The site on the flagellar secretion chaperone FliS from Betaproteobacteria posed a problem of mixed chemistry. Its helices displayed leucines and a tyrosine among acidic and basic side chains, so an antibody Fv had to cover nonpolar surface while accommodating charges of both signs.

Target sequence: MYAATMFTPRRPGHHGAAGYQATGMEIQVAGADAHRLVSLLFEGFESSVADAQGAIIARDVDRKCRAITRAIRIVDEGLRAHLNMKAGGALAQDLAELYAYIVKRLTLANARNDSEMLAECKRLMQPLHEAWVAIGQQDQAR

Starting Fv: VH: EVQLVESGGGLVQPGGSLRLSCAASGFTFNSYFMVWVRQAPGKGLEWVAFINLDGNGIYYADTMKGRFTISRDNSKNTLYLQMNSLRAEDTAVYYCTRRGPPSLNYTVWGQGTLVTVSS VL: DIQMTQSPSSLSASVGDRVTITCSASSSIYSVYWYQQKPGKSPKPWIYRTSNLESGVPSRFSGSGSGTDFTLTISSLQPEDFATYYCQHGNILTSTFGQGTKVEIK

Predicted complex (target, then binder):
Amino acid sequence: MYAATMFTPRRPGHHGAAGYQATGMEIQVAGADAHRLVSLLFEGFESSVADAQGAIIARDVDRKCRAITRAIRIVDEGLRAHLNMKAGGALAQDLAELYAYIVKRLTLANARNDSEMLAECKRLMQPLHEAWVAIGQQDQAR
Amino acid sequence: EVQLVESGGGLVQPGGSLRLSCAASGFTFNSYFMVWVRQAPGKGLEWVAFINLDGNGIYYADTMKGRFTISRDNSKNTLYLQMNSLRAEDTAVYYCTRRGPPSLNYTVWGQGTLVTVSS
Amino acid sequence: DIQMTQSPSSLSASVGDRVTITCSASSSIYSVYWYQQKPGKSPKPWIYRTSNLESGVPSRFSGSGSGTDFTLTISSLQPEDFATYYCQHGNILTSTFGQGTKVEIK
């Protein structure tokens, strides 16, 4: 519900697709529509948090730090960057504050090796991901 | 049917202690942030303390820091506020309220419990 | 750390009057939340995200604003509207309420 007004699905632009050098990774990203790109961000976040939890169990500090850093970048640089502040207005502000809270909790979890704080971050993100999936089903019906 | 009910208020002398409770029903308690807000007689609303879903993220207003302790027991659907070293300016009605995520508004409020700090 | 200032602190009005309450933020924000409180009662959610009425709120109420200035308007005041109205803003952790605007019968 809330995510539907915050994220505007986009199609790949004609100019954007034409302007990139093709590589395996760049081709994969350039072929995804706007809804698919945000879905990959949610999936990447969930995967990164799970990786961090596994690293805590394995006592692998370097792996934990990399995984949490990746999760933070997905939130700050990915999900936050895709907020449509013009169309979503006040609801985008609510989501921006939630993302800021999640980043703070991820940072603290890293400092304290706290798997419960990581689990909290996953629980907060899960309803947003589910709402995003629902938007994609509406977009496909068009 | 969504309900919050505060209890534990009363008359206490300066320097004394009280423990407030807030019983939640009609919703999934551990899915919401919980907050205490107070209102002195004839005055406005003042945020007191925040606790996250599992109780491992806790924040206080500066004026309560070190004197008040917020906690929750998710198995009993209950929020608590332990108030120590009470002062006359702590006299207020204390409300518990829930807050999303992701919403920033306070969607459900209890009826409040009065705390009076007086000699 | 954003301060919320409401104006006026109180007002007297008659049934049928148009009433406007303002809420000013110390710096730019995207939205405010409004609560109605009657004497001896807890606050009720009233308007969320600046302009959206909570369920059961009469259509004579409206909210608007952006940046630093926000309003709650009652187009034709009714007896049940005499109450104190609070605006609120904050991040996830903390909240700031305006000091309230009491709407009284004239």
């Amino acid at each position: 519900m809330y995510a539907a007004t915050m994220f505007t699905p986009r199609r790949p632009g004609h100019h954007g697709a034409a302007g990139y050098q093709a590589t395996g990774m760049e081709i994969q990203v350039a072929g995804a529509d706007a809804h698919r790109l945000v879905s990959l961000l949610f999936e990447g976040f969930e995967s990164s948090v799970a990786d961090a939890q596994g690293a805590i169990i394995a006592r692998d500090v370097d792996r934990k730090c990399r995984a949490i850093t990746r999760a933070i970048r997905i939130v700050d640089e990915g999900l936050r960057a895709h907020l449509n502040m013009k169309a979503g207005g006040a609801l985008a502000q609510d989501l921006a504050e939630l993302y800021a809270y999640i980043v703070k909790r991820l940072t603290l979890a890293n400092a304290r090796n706290d798997s419960e704080m990581l689990a909290e971050c996953k629980r907060l993100m899960q309803p947003l991901h589910e709402a995003w999936v629902a938007i994609g089903q509406q977009d496909q019906a068009r | 049917e969504v309900q919050l009910v505060e209890s534990g208020g009363g008359l206490v002398q300066p320097g004394g202690s009280l423990r407030l409770s807030c019983a939640a029903s009609g919703f999934t308690f551990n899915s919401y942030f919980m907050v205490w807000v107070r209102q002195a007689p004839g005055k406005g609303l003042e945020w007191v303390a925040f606790i996250n879903l599992d109780g491992n993220g806790i924040y206080y207003a500066d004026t309560m820091k070190g004197r008040f302790t917020i906690s929750r027991d998710n198995s009993k659907n209950t929020l608590y506020l332990q108030m120590n070293s009470l002062r006359a300016e702590d006299t207020a009605v204390y409300y518990c309220t829930r807050r999303g995520p992701p919403s920033l508004n306070y969607t459900v409020w209890g009826q409040g419990t009065l705390v009076t700090v007086s000699s | 750390d954003i301060q919320m200032t409401q104006s006026p602190s109180s007002l007297s009005a008659s049934v049928g009057d148009r009433v406007t309450i303002t809420c000013s933020a110390s710096s730019s924000i995207y939205s405010v939340y409004w609560y109605q409180q009657k004497p001896g009662k807890s606050p009720k959610p009233w308007i969320y995200r600046t302009s959206n009425l909570e369920s059961g709120v009469p259509s004579r109420f409206s909210g608007s604003g952006s940046g630093t200035d926000f309003t709650l308007t009652i187009s034709s005041l009714q007896p049940e509207d005499f109450a104190t109205y609070y605006c609120q803003h904050g991040n996830i952790l903390t909240s700031t309420f305006g000091q309230g605007t009491k709407v009284e019968i004239k």

All structures here were computed, and every reported effect rested on a prediction about the interface rather than a measurement. Each mutant was made from the template, meaning the best design up to that point. Binder residues carry HC (heavy chain) or LC (light chain), and unprefixed residues belong to FliS. Numbering is sequential along each chain.

## LC Tyr30Trp and LC Ile92Leu

In the starting design, LC Tyr30 lay against Met85 and Gln93, and LC Ile92 against Glu97, Leu98 and Tyr101. Introduced into this template, LC Tyr30Trp and LC Ile92Leu produced a loss in predicted binding and were dropped.

The tryptophan made a backbone hydrogen bond with Gln93 but left Met85, while the leucine lost Glu97. Contacts from HC Pro102 to Tyr2 and LC Ser31 to Ala90 also disappeared. Thinner packing may explain the loss, though neither edit was tested alone.

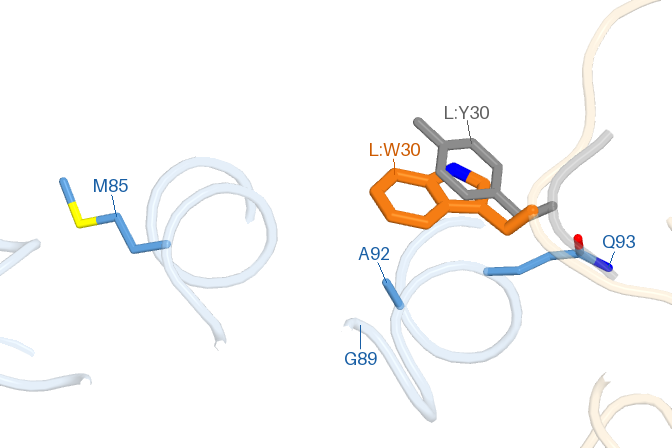
LC Tyr30Trp near Met85 and Gln93, with the old side chain in gray, the new one in orange and target residues in blue. The close-ups each come from a single predicted structure, whose polar contacts are dashed; the discussion ignores those that don't recur across predictions.

## HC Gly57Asp and LC Asn91Thr

HC Gly57 only grazed Arg105, as LC Asn91 did Glu97. Scoring HC Gly57Asp with LC Asn91Thr suggested better predicted binding, and this mutant became the template.

HC Asp57 settled against Tyr101 and Arg105, forming a hydrogen bond with the first and a salt bridge with the second. LC Thr91 stayed peripheral, making the aspartate the likelier contributor. Nearby, HC Tyr59 gained a hydrogen bond to Lys104, although HC Asn56 lost its backbone bond with Arg105 and HC Asp54 now sat close to the like charge of Glu120.

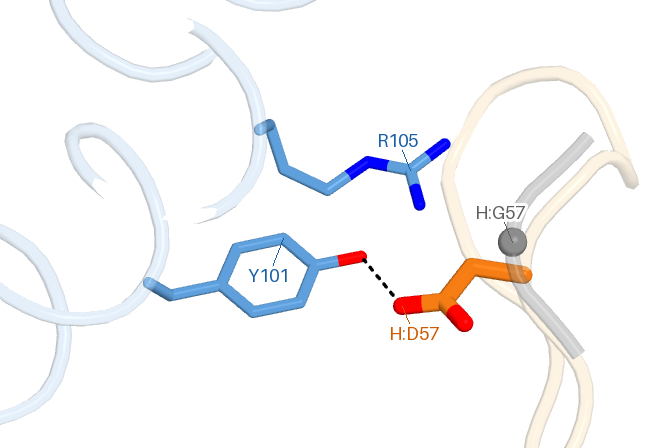
HC Gly57Asp beside Tyr101 and Arg105.

## HC Asp54Ile and LC Tyr30Arg

HC Asp54 had a salt bridge to Arg123 and a backbone hydrogen bond with the similarly charged Glu120, while LC Tyr30 still touched Met85 and Gln93. So, the HC Asp54Ile and LC Tyr30Arg mutant versus the template: the mutant was predicted to bind tighter, and both edits were kept.

HC Ile54 rested on Glu116, Met117 and Glu120, and LC Arg30 formed salt bridges with Asp94 and Glu97. Either edit could have helped, since one removed a negative charge from an acidic patch and the other brought a positive charge to a second such patch.

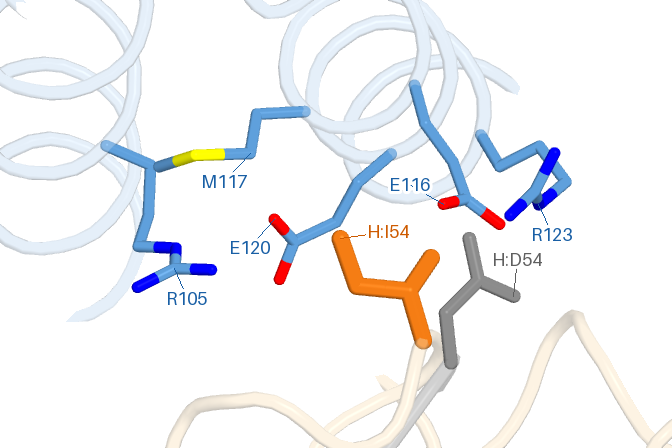
HC Asp54Ile among Glu116, Met117, Glu120 and Arg123.

## HC Asp57Glu

Consider HC Asp57Glu, which lengthened the side chain that bonded to Tyr101 and paired with Arg105. Relative to the template, predicted affinity was lowered, so the aspartate stayed.

Glutamate preserved the salt bridge but lost the hydrogen bond to Tyr101, which bonded to HC Asn52 instead. Charge alone was apparently insufficient, and the extra methylene probably carried the carboxylate out of position.

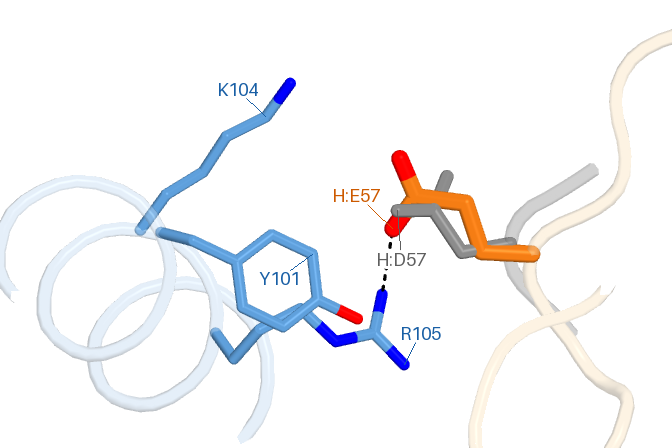
HC Asp57Glu with Tyr101, Lys104 and Arg105.

## LC Arg30His

LC Arg30 lay along Gln93 and paired with Asp94 and Glu97. The LC Arg30His mutant was set against the template, and its computed binding was found to be about the same. Arginine was retained.

Histidine gave up both salt bridges and hydrogen-bonded to Gln93. That bond may have compensated, or the bridges may have been worth little, as is common where water competes for charged groups.

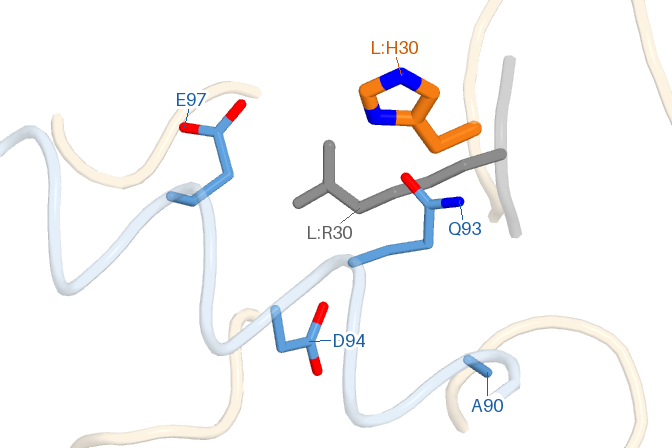
LC Arg30His near Gln93, Asp94 and Glu97.

## HC Ile54Val and LC Ile92Val

HC Ile54 covered Glu116, Met117 and Glu120, while LC Ile92 touched Glu97 and Leu98 and had a backbone hydrogen bond with the former. Computationally, the binder carrying HC Ile54Val and LC Ile92Val bound unfavorably compared with the template, and it was set aside.

HC Val54 reached only Glu116. LC Val92 kept its packing and added Tyr101, but lost the backbone bond. Shortening either side chain could have caused the decline.

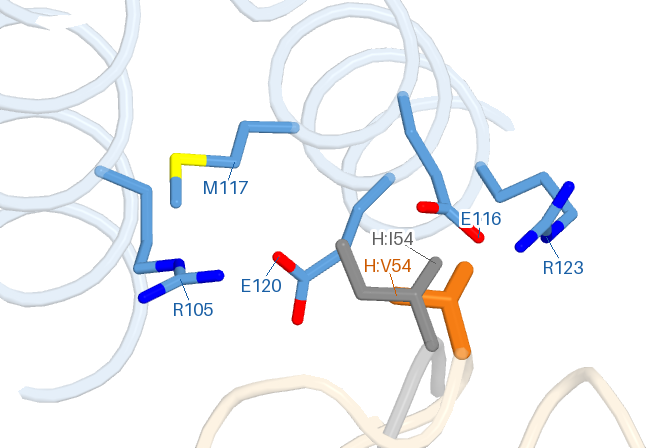
HC Ile54Val with Glu116, Met117 and Glu120.

## HC Phe33Met and HC Asp57Trp

HC Phe33 sat against Tyr101 and Leu124, and HC Asp57 engaged Tyr101 and Arg105. Introduced together, HC Phe33Met and HC Asp57Trp produced a large loss in predicted binding, and the template stood.

Methionine kept the phenylalanine's partners. Tryptophan spread over Tyr101, Lys104 and Arg105 without the aspartate's hydrogen bond or salt bridge, and LC Arg30 lost its bridge to Glu97. The missing polar bonds were a plausible cause, although removing the phenylalanine ring may also have mattered.

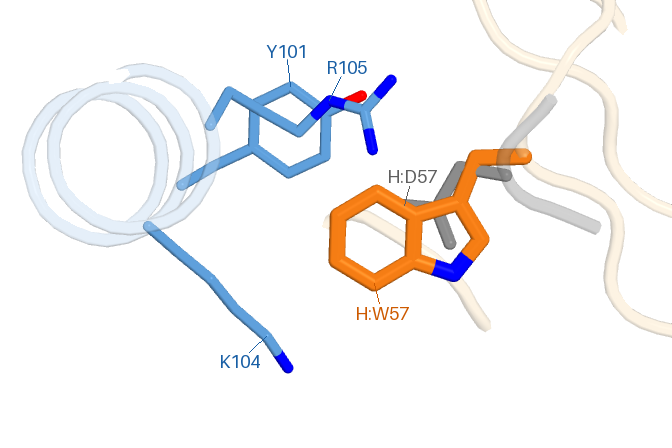
HC Asp57Trp beside Tyr101, Lys104 and Arg105.

## HC Ile54Asp and HC Asp57Arg

HC Ile54 occupied the patch around Met117, and HC Asp57 linked Tyr101 with Arg105. Scoring HC Ile54Asp with HC Asp57Arg suggested far poorer predicted binding, and neither edit was kept.

HC Asp54 recovered its salt bridge to Arg123 but again lay near Glu120, while HC Arg57 faced Arg105. Both edits thus exchanged favorable contacts for a like-charged neighbor, and repulsion probably added to the cost.

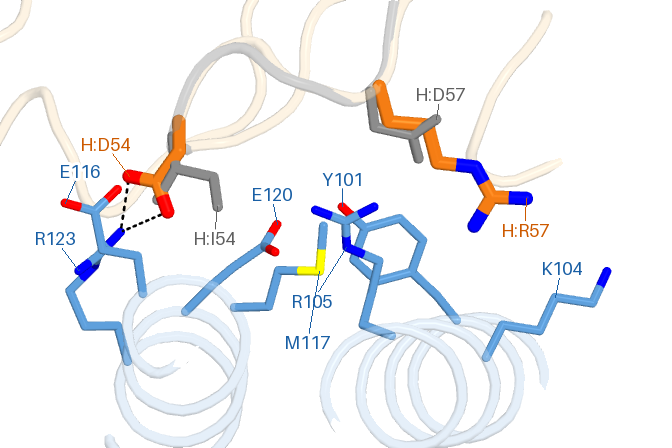
HC Ile54Asp and HC Asp57Arg with Tyr101, Arg105, Met117, Glu120 and Arg123.

## HC Pro102Ile

HC Pro102, in the third heavy-chain binding loop, touched Leu95 and Leu128. So, HC Pro102Ile versus the template: the mutant bound tighter in the prediction and became the new template.

Isoleucine held both leucines and also reached Pro127. The larger, branched side chain probably filled this nonpolar patch better, though freeing the backbone from the proline ring could have contributed.

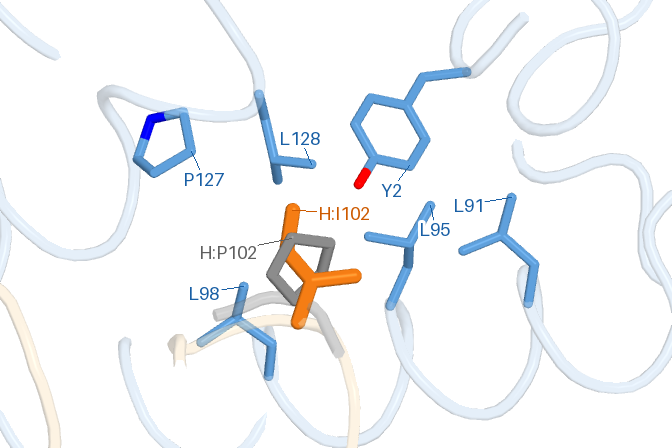
HC Pro102Ile among Leu95, Leu98, Pro127 and Leu128.

## HC Asp57Trp and LC Thr91His

In the new template, HC Asp57 showed only its hydrogen bond to Tyr101, and LC Thr91 skimmed Glu97. Consider HC Asp57Trp with LC Thr91His. Predicted affinity was greatly lowered, and the mutant was discarded.

Tryptophan lay on Lys104, Arg105 and Leu108 with no bond to Tyr101, while histidine remained marginal. Both mutants containing HC Trp57 had fared badly, suggesting that bulk could not replace that bond.

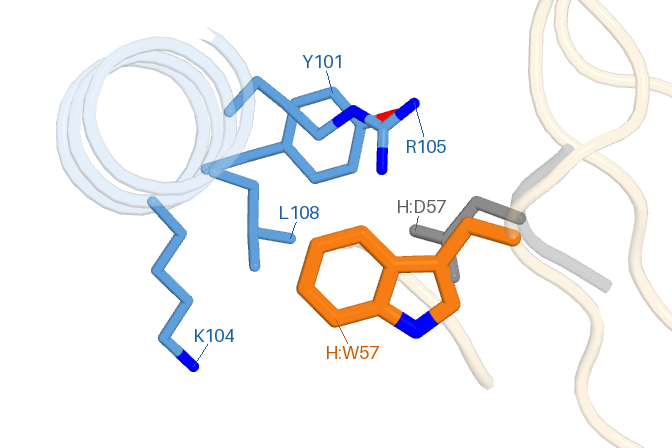
HC Asp57Trp with Tyr101, Lys104, Arg105 and Leu108.

## LC Thr91Asn

LC Thr91Asn restored the starting residue where threonine hardly met Glu97. Set against the template, the mutant was essentially indistinguishable in modelled binding, and threonine stayed.

Asparagine made the same faint contact. This pointed to HC Gly57Asp as the source of the gain when these two positions first changed together.

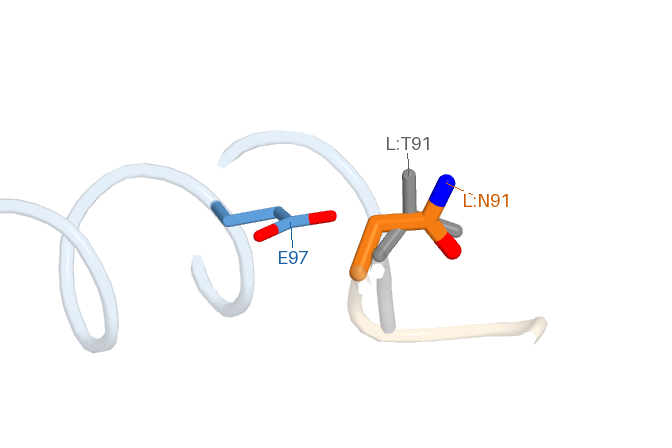
LC Thr91Asn near Glu97.

## HC Tyr59Lys and HC Pro101Trp

HC Tyr59 by now only brushed Lys104, whereas HC Pro101 nestled among Leu98, Leu124 and Pro127. Computationally, the binder carrying HC Tyr59Lys and HC Pro101Trp bound less favorably than the template and was not pursued.

Lysine found no steady partner. Tryptophan touched Pro127 and Leu128 but left Leu98 and Leu124, so it may have been too large for the proline's niche. The two effects were not separated.

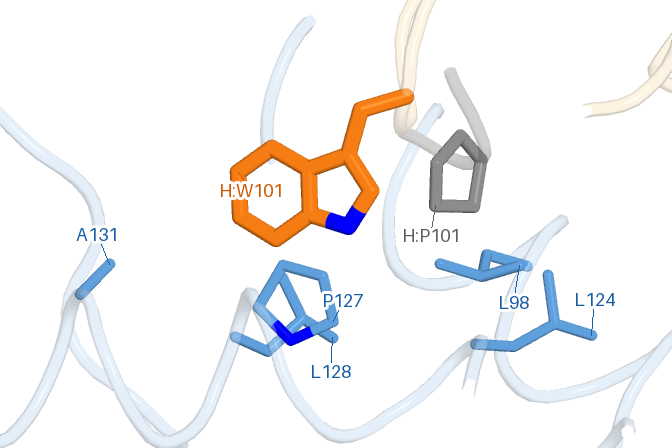
HC Pro101Trp with Leu98, Leu124, Pro127 and Leu128.

## HC Asp57Gly

HC Asp57Gly removed the side chain that hydrogen-bonded to Tyr101. Introduced alone, it produced a large loss in predicted binding, so aspartate was retained.

Glycine scarcely reached Arg105, and LC Arg30 lost its packing against Asp94. HC Asn52 bonded to Tyr101, as it did whenever the aspartate was replaced, but apparently could not compensate. This reversion isolated the aspartate's value.

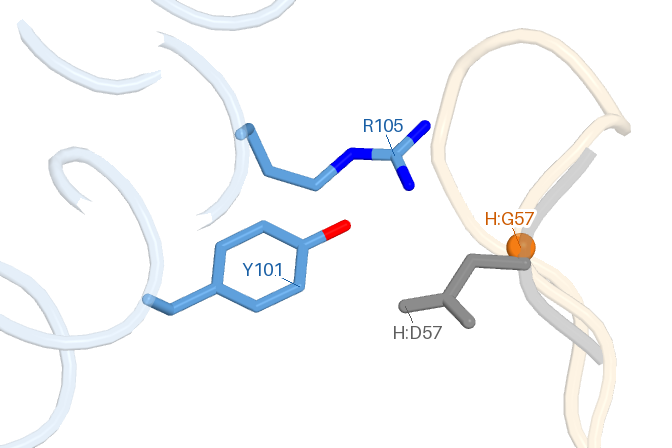
HC Asp57Gly beside Tyr101 and Arg105.

## HC Asp57Glu and HC Pro101Glu

HC Asp57 bonded to Tyr101, and HC Pro101 contacted Leu98, Leu124 and Pro127. Scoring HC Asp57Glu with HC Pro101Glu suggested much poorer predicted binding, leaving the template unchanged.

HC Glu57 again paired with Arg105 and missed Tyr101, while HC Glu101 kept only Pro127. The loss exceeded that from HC Asp57Glu alone, albeit in an earlier template, so a charge beside the leucines was probably an added burden.

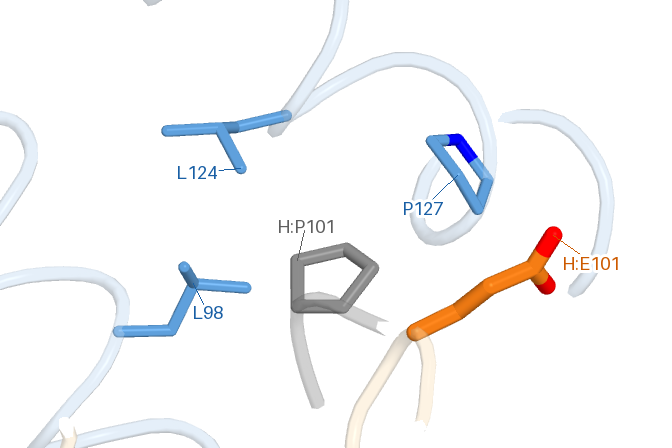
HC Pro101Glu near Leu98, Leu124 and Pro127.

## HC Ile102Leu and HC Leu104Tyr

HC Ile102 touched Leu95, Pro127 and Leu128, while HC Leu104 just reached Asp94. The mutant with HC Ile102Leu and HC Leu104Tyr was set against the template, and its predicted binding was comparable. Neither edit was adopted.

HC Leu102 lost Leu95, whereas HC Tyr104 lay against Asp94 and Glu97 and hydrogen-bonded to the latter. A loss and a gain may have cancelled, or both edits may have been neutral.

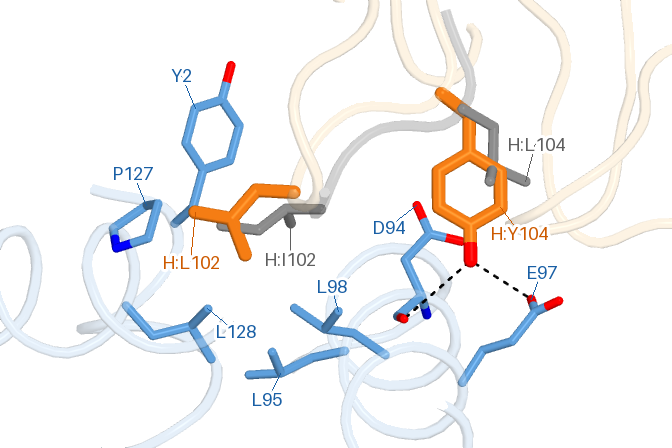
HC Ile102Leu and HC Leu104Tyr with Asp94, Leu95, Glu97, Pro127 and Leu128.

## The resulting design

The best design was the HC Pro102Ile mutant, which also carried HC Asp54Ile, HC Gly57Asp, LC Tyr30Arg and LC Asn91Thr. It was predicted to bind far better than the start, with a confidently modelled interface.

Final Fv: VH: EVQLVESGGGLVQPGGSLRLSCAASGFTFNSYFMVWVRQAPGKGLEWVAFINLIGNDIYYADTMKGRFTISRDNSKNTLYLQMNSLRAEDTAVYYCTRRGPISLNYTVWGQGTLVTVSS VL: DIQMTQSPSSLSASVGDRVTITCSASSSIRSVYWYQQKPGKSPKPWIYRTSNLESGVPSRFSGSGSGTDFTLTISSLQPEDFATYYCQHGTILTSTFGQGTKVEIK

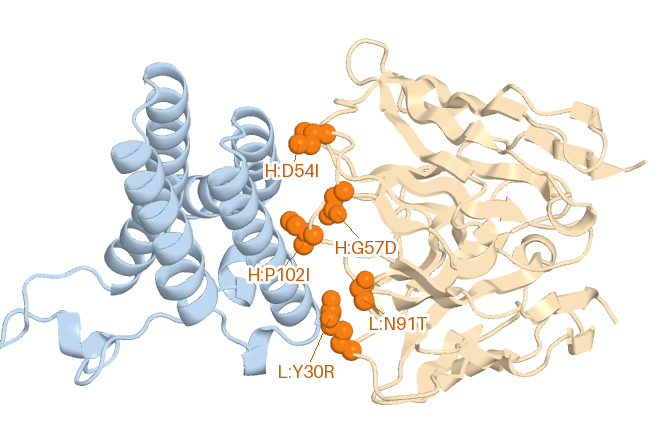
The final complex, with FliS in pale blue, the binder in pale orange and side chains that differ from the start as orange spheres.

## What the predictions favored

The clearest preference was for aspartate at HC 57, placed to hydrogen-bond with Tyr101. Nonpolar residues were favored along the leucine-rich surface: isoleucine over proline at HC 102 and, judging from paired edits, compact proline at HC 101. Paired edits also supported isoleucine at HC 54, against Met117 and its acidic neighbors.

HC Phe33 and LC Ile92 supplied packing around Tyr101, though neither was tested alone. LC Arg30, LC Tyr33 and LC Arg49 offered polar partners to Asp94, but histidine served about as well at LC 30, and LC 91 accepted threonine or asparagine.

The predictions argued against lengthening, enlarging or removing the HC 57 side chain. Less directly, they disfavored bulk or negative charge at HC 101, trimming the isoleucines at HC 54 and LC 92 together, and placing like charges beside Arg105 or Glu120.